Q: How does the starting design, a 68-residue minibinder, sit on its target, the bacterial anaerobic ribonucleoside-triphosphate reductase-activating protein?

Target: MRINSIKYNNSHVDGPGIRTVLFMQGCNIHCKGCQNKSTWDINKGKEVSIDDLVNELKQKVFNKKITISGGEPLVQKDELVKLIDRLAEEGFDIALYTGHTRDEVPPEIITKLKYLKTGNFIQELKTTIKPFVGSENQIFKEVSKDETTK

Starting binder: QHHRSYYERQFRELMEDLREIRKKIKKAIKRRHGHGHDHEDDDHELRELLKVYVNILRKLIRLLKQAQ

Computed backbone of the complex, before any changes:
């Protein structure tokens, strides 16, 4: 899987608690005012095996709280599914940030998420008040057990 | 209510993180007092853990101000 960078144990606004943020490479949305443009080109970043990535995260993430973001994680959908499966097996609290809608997220990974943020960033709707989102149109939710049984 | 549920969840998560980071700092200090260690690697680890500790405290302070 291709990644841009990992911000360990120091996320201020990327979900509840202190979180590590994995920035996946590749984006097909290209939001106006994007602050992560280095993540757009899928041919950039670095290639890592999922096994090596999981082992690094297990070693370095002090509280097992991770947010998967980037450009657009769904650009690497099959690799994202494999990574989330492995992190769930290791007991991680997993948040996924996507510019797409909930319906576009593979249902098999929703059961393994603790939090899901959906919606693309819209500069005209920028907010500093609504928690865990950059713009008013975005939705951040804890994934409930009832939502996962269907 | 929405704001109180969010605040309580955030506070609980940060307090758990605080407990976890204090445990890791304690272990790192203990290793540093052990003889024969590479001081540069131990110092780096401890500095990184202390940075996380400070960030947790900053988030807790912000959360209390938002509760006002």
């Amino acid at each position: 899987m291709r990644i841009n960078s990992i911000k360990y144990n120091n996320s201020h606004v990327d979900g509840p608690g202190i979180r590590t943020v994995l920035f996946m490479q590749g984006c097909n949305i290209h939001c106006k005012g994007c602050q992560n443009k280095s993540t757009w080109d899928i041919n950039k970043g670095k290639e890592v095996s999922i096994d090596d990535l999981v082992n690094e995260l297990k070693q370095k993430v002090f509280n097992k709280k991770i947010t998967i973001s980037g450009g657009e994680p769904l650009v690497q959908k099959d690799e994202l599914v494999k990574l989330i499966d492995r992190l769930a097996e290791e007991g991680f609290d997993i948040a996924l940030y996507t510019g797409h809608t909930r319906d576009e997220v593979p249902p098999e990974i929703i059961t393994k998420l603790k939090y899901l943020k959906t919606g693309n960033f819209i500069q005209e709707l920028k907010t500093t008040i609504k928690p865990f989102v950059g713009s008013e149109n975005q939705i951040f939710k804890e994934v409930s057990k009832d939502e996962t049984t269907k | 209510q929405h704001h109180r549920s969010y605040y309580e969840r955030q506070f609980r998560e940060l307090m758990e993180d605080l407990r976890e980071i204090r445990k890791k700092i304690k272990k790192a200090i203990k290793r540093r007092h052990g003889h024969g260690h590479d001081h540069e690697d131990d110092d780096h680890e401890l500095r990184e853990l202390l940075k996380v500790y400070v960030n947790i405290l900053r988030k807790l302070i912000r959360l209390l101000k938002q509760a006002q």

A: Two binder helices rest mostly against target loops. Helix 1 runs from target P131 and F132, past P16 and I18, to F62 and K65. Helix 2 meets target N9, N10, I18 and F62. All structures and outcomes here are computed, not measured.

Q: What happens with binder mutations E to Q at position 13, D to Y at 17 and N to Y at 55?

A: E13 and D17 form salt bridges with target K65, and N55 hydrogen-bonds to target N10. Predicted binding is weaker, with no reliable pose. Losing the acids may matter, but the mutations cannot be separated.

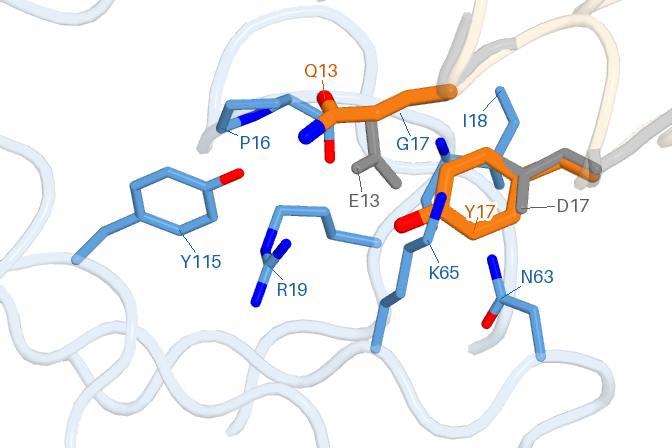
D to Y at 17 and E to Q at 13, overlaid on the earlier pose near target K65, with old side chains gray, new ones orange and target residues blue. These views use one predicted model apiece and draw its polar contacts as dashes; the text follows the consensus of the predictions, so the two can differ.

Q: And Q to S at position 10, D to M at 17 and K to Q at 59?

A: Q10 and K59 hydrogen-bond to the backbone of target G17, and D17 to that of target I18. This design is predicted to bind more weakly. Its placement is uncertain, perhaps because those polar anchors are disrupted.

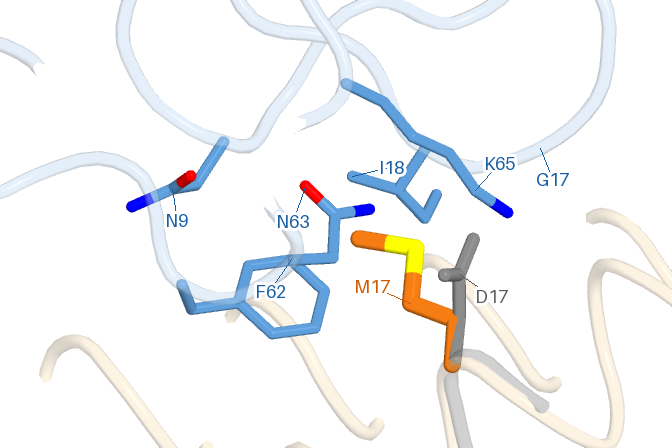
D to M at 17, overlaid on the earlier pose near target I18 and K65.

Q: What about K to R at position 23?

A: K23, in helix 1, has no lasting target contact. Predicted binding is essentially unchanged, and arginine finds no partner either.

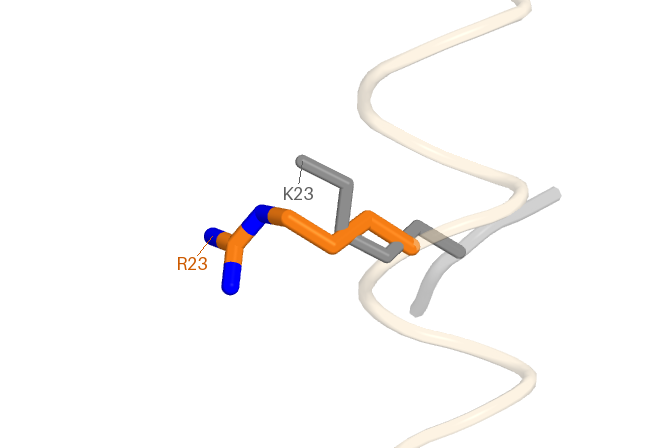
K to R at 23, with no target residue close enough to draw.

Q: What does D to T at position 17 do alone?

A: Besides bonding to target K65 and I18, D17 hydrogen-bonds to target N63 and touches F62. Predicted binding weakens, and no dependable pose emerges. Neutral threonine probably cannot sustain that network.

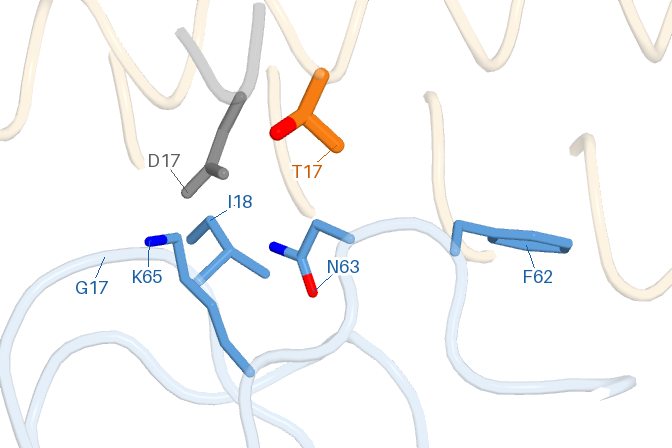
D to T at 17, beside target I18, N63 and K65.

Q: And D to F at position 17?

A: The same contacts are at stake, and predicted binding is again weaker, with the pose unresolved. Since both a small polar residue and a large aromatic one fall short, the site likely needs the carboxylate.

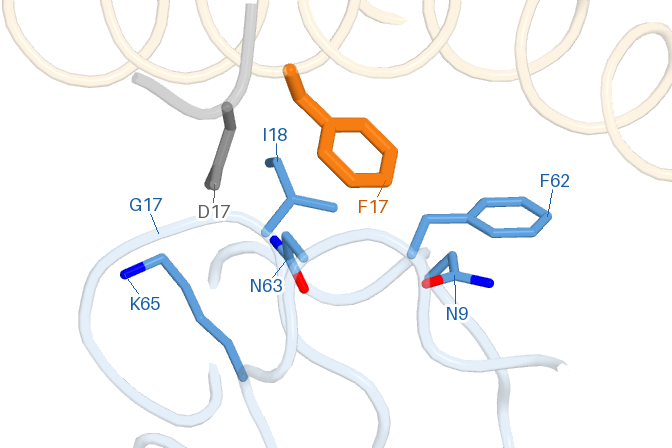
D to F at 17, beside target F62, N63 and K65.

Q: How does Y to H at position 6 fare?

A: Y6 lies against target P131 and F132. Predicted binding holds level, so tyrosine stays. Histidine only grazes target F132, but a smaller ring apparently suffices.

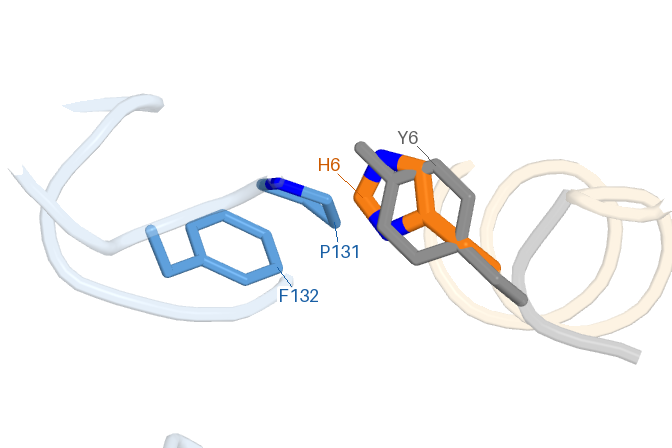
Y to H at 6, beside target P131 and F132.

Q: What about E to I at position 20?

A: E20, in helix 1, rests on target F62. Predicted binding is stronger, and this becomes the working design. I20 touches both F62 and N63 on the target; a branched hydrocarbon probably suits the aromatic ring better than an acid does.

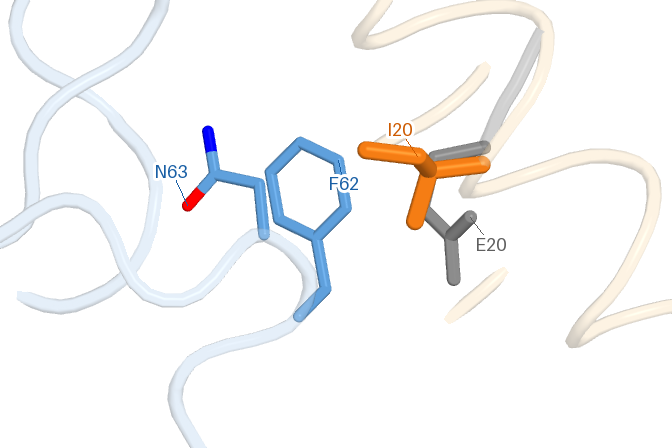
E to I at 20, beside target F62 and N63.

Q: What follows from H to S at position 3, Y to W at 6 and K to E at 24?

A: H3 has no regular partner, Y6 touches target P131 and F132, and K24 leans on target F62. The prediction is weaker binding. W6 keeps only target F132, while S3 and E24 make no lasting contact. The binder shifts, its R9 and Q10 leave target P16, and Q10 loses its bond to target G17. No single mutation can be blamed.

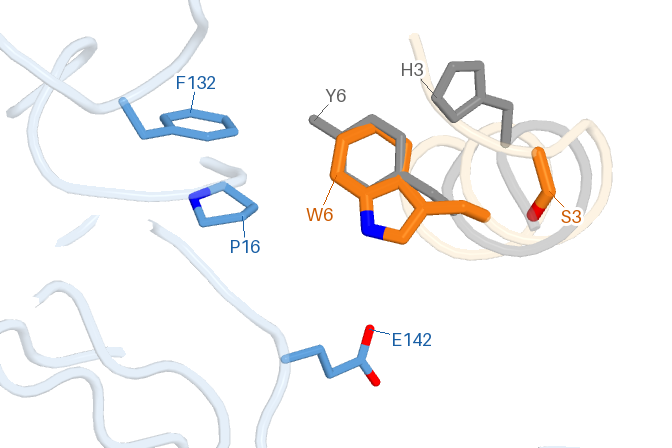
Y to W at 6 and H to S at 3 near target F132, with the old binder overlaid on the new pose.

Q: And R to Y at position 9, L to Y at 14 and I to M at 21?

A: R9 forms a salt bridge with target E142, L14 covers target G17 and I18, and I21 meets target F62. Binding comes out weaker in the prediction. Yet Y9 hydrogen-bonds to target K114 and Y115, Y14 adds target H12, and M21 retains target F62. The lost salt bridge may outweigh those gains, though it is not isolated.

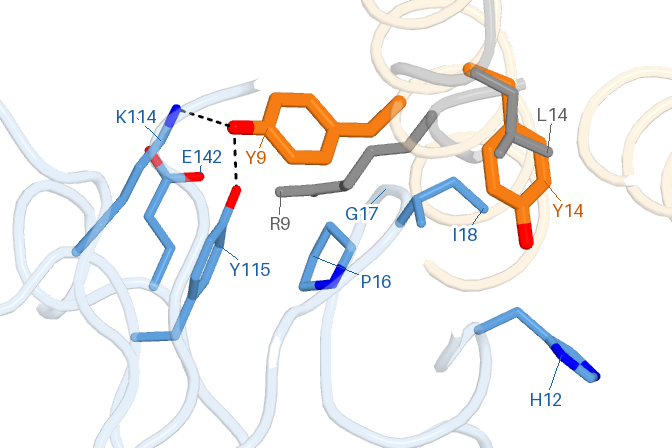
R to Y at 9 and L to Y at 14, near target H12, Y115 and E142.

Q: What does E to M at position 48 do?

A: E48, in helix 2, does not consistently reach the target. Predicted binding stays much the same, and methionine is likewise unengaged.

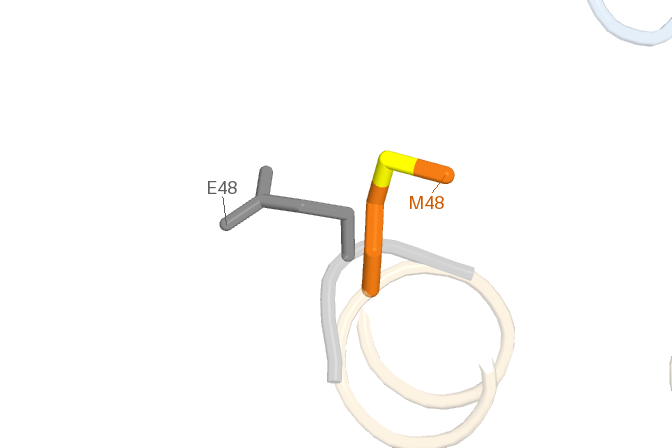
E to M at 48, with no target residue near enough to show.

Q: How about E to R at position 13, I to A at 20 and K to H at 59?

A: E13 pairs with target K65, I20 covers target F62 and N63, and K59 now contacts target H12 and I18. Predicted binding is weaker, without a trustworthy pose. Arginine near target lysines and reduced packing from alanine are both plausible causes.

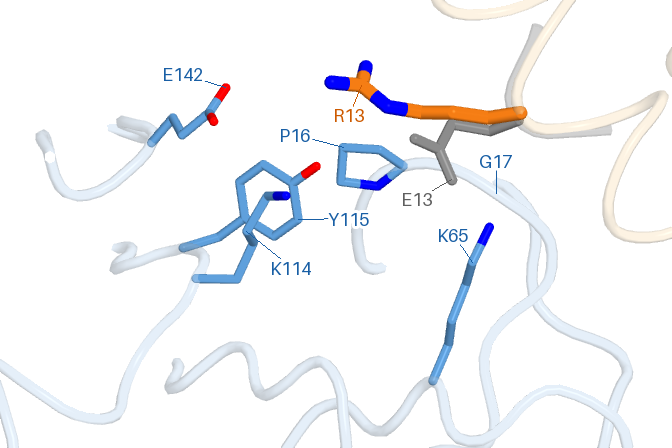
E to R at 13, near target P16, K65 and K114.

Q: And R to K at position 62?

A: Binder R62 just brushes target H12. There is no real change in predicted binding; lysine keeps the charge and the glancing contact.

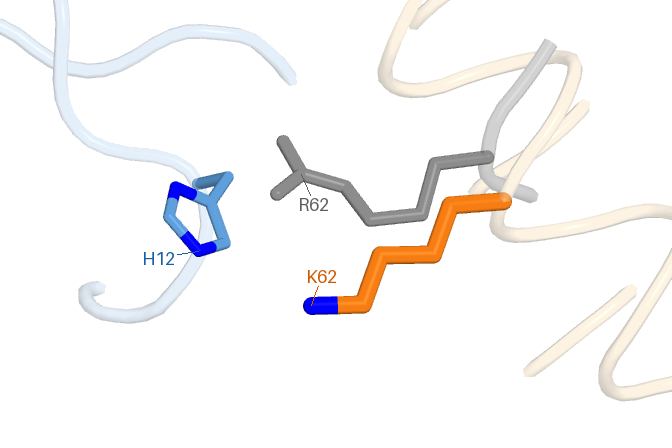
R to K at binder position 62, beside target H12.

Q: What about Y to D at position 6?

A: Y6 sits on target P131 and F132. With aspartate, predicted binding weakens. D6 loses that patch, and binder R9 and Q10 come away from target P16. As histidine is tolerated, the patch seems to prefer a ring to a short acid.

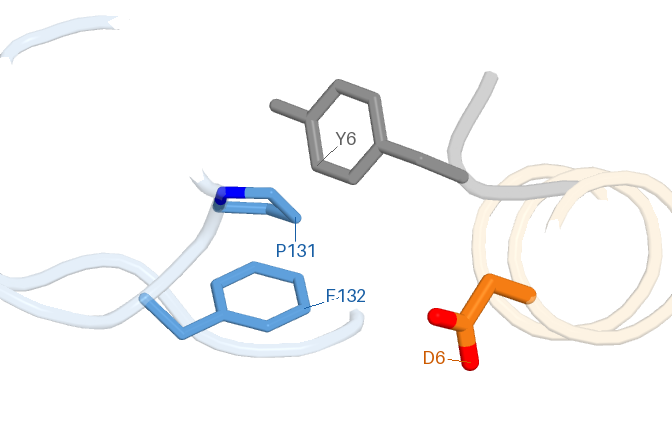
Y to D at 6, beside target P131 and F132.

Q: What comes of Q to R at position 10, E to I at 13 and R to N at 62?

A: Q10 bonds to the target backbone at H12 and G17, E13 meets target P16 and K65, and R62 skims target H12. Predicted binding is about level, so the working design stands. I13 keeps target P16, R10 lightly touches target H12 and F132, and N62 disengages. The lost polar bonds may be dispensable, or the effects may cancel.

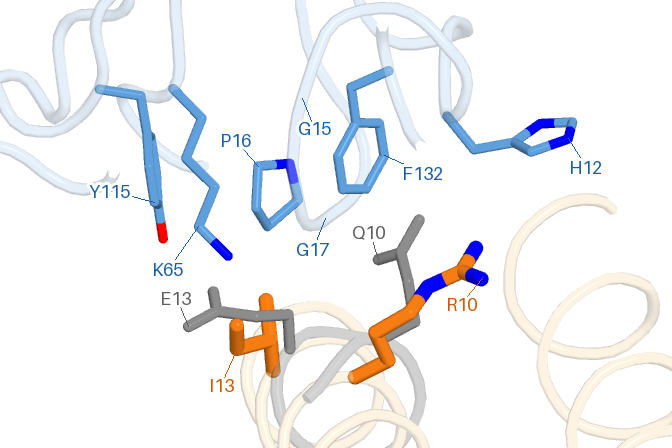
E to I at 13 and Q to R at 10, near target H12, P16 and F132.

Q: And N to F at position 55?

A: N55, in helix 2, hydrogen-bonds to target N10. Predicted binding strengthens, and F55 joins I20 in the working design. The ring lies against target N10 and I18, while binder K59 loses its I18 contact. Covering nonpolar surface probably repays the lost hydrogen bond.

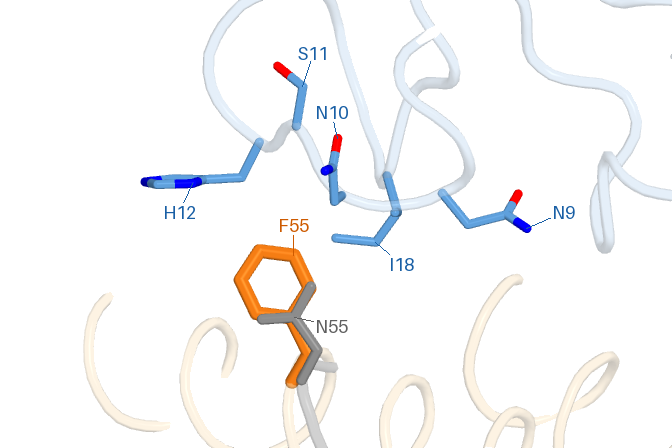
N to F at 55, beside target N10 and I18.

Q: What about H to Y at position 3, E to I at 13 and K to V at 59?

A: H3 is unengaged, and K59 touches target H12. E13 pairs with target K65 and K114 but also lies near the target's acidic D93. Stronger binding is predicted, so all three mutations are kept. Y3 stays unengaged, I13 rests on target P16, and V59 meets target H12 and I18. Binder F55 gains target S11, while Q10 loses its bond to target G17. Better nonpolar packing and less repulsion from target D93 may contribute, but no mutation is isolated.

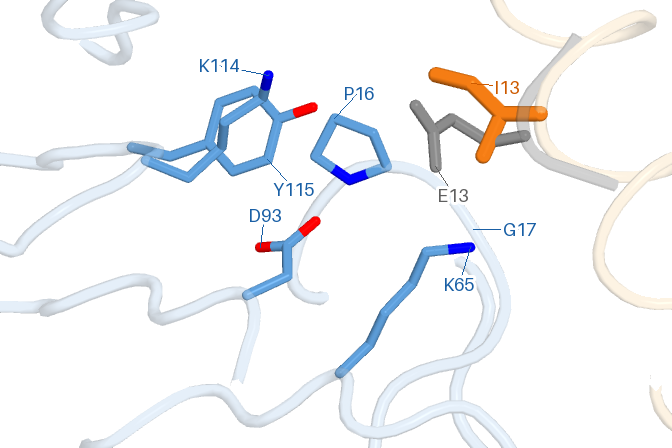
E to I at 13, near target P16, K65 and D93.

Q: Which design is best overall?

A: This working design, carrying Y3, I13, I20, F55 and V59. Its predicted binding is far stronger than the starting design's, and its interface is modelled with confidence.

Final binder: QHYRSYYERQFRILMEDLRIIRKKIKKAIKRRHGHGHDHEDDDHELRELLKVYVFILRVLIRLLKQAQ

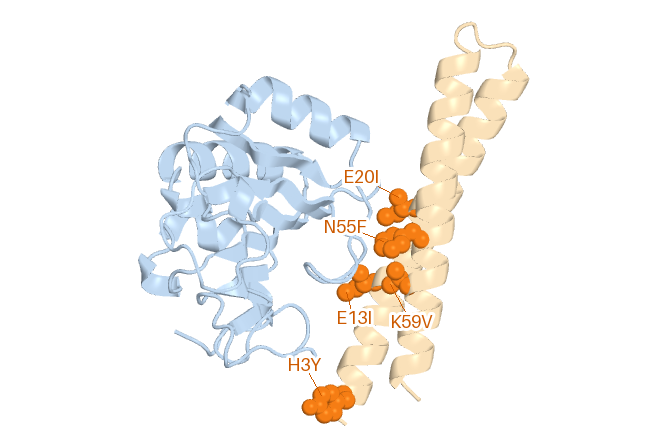
The final complex, with the target pale blue, the binder pale orange and side chains that differ from the start as orange spheres.

Q: What does this target want from a binder?

A: The predictions favor a polar anchor amid nonpolar packing. The anchor is binder D17, engaging target K65, N63 and the I18 backbone. Around it, binder I20, I21, K24, V52 and I56 cover target F62, while binder L14, F55, I56 and V59 surround target I18. Isoleucine at 20 and phenylalanine at 55 each help as single mutations; I13 and V59 are supported only in combination. A ring at binder position 6 suits target P131 and F132, and binder R9 may be worth keeping opposite target E142.

The predictions disfavor replacing D17 or putting aspartate at position 6, and single mutations at the outlying binder positions 23, 48 and 62 make little difference.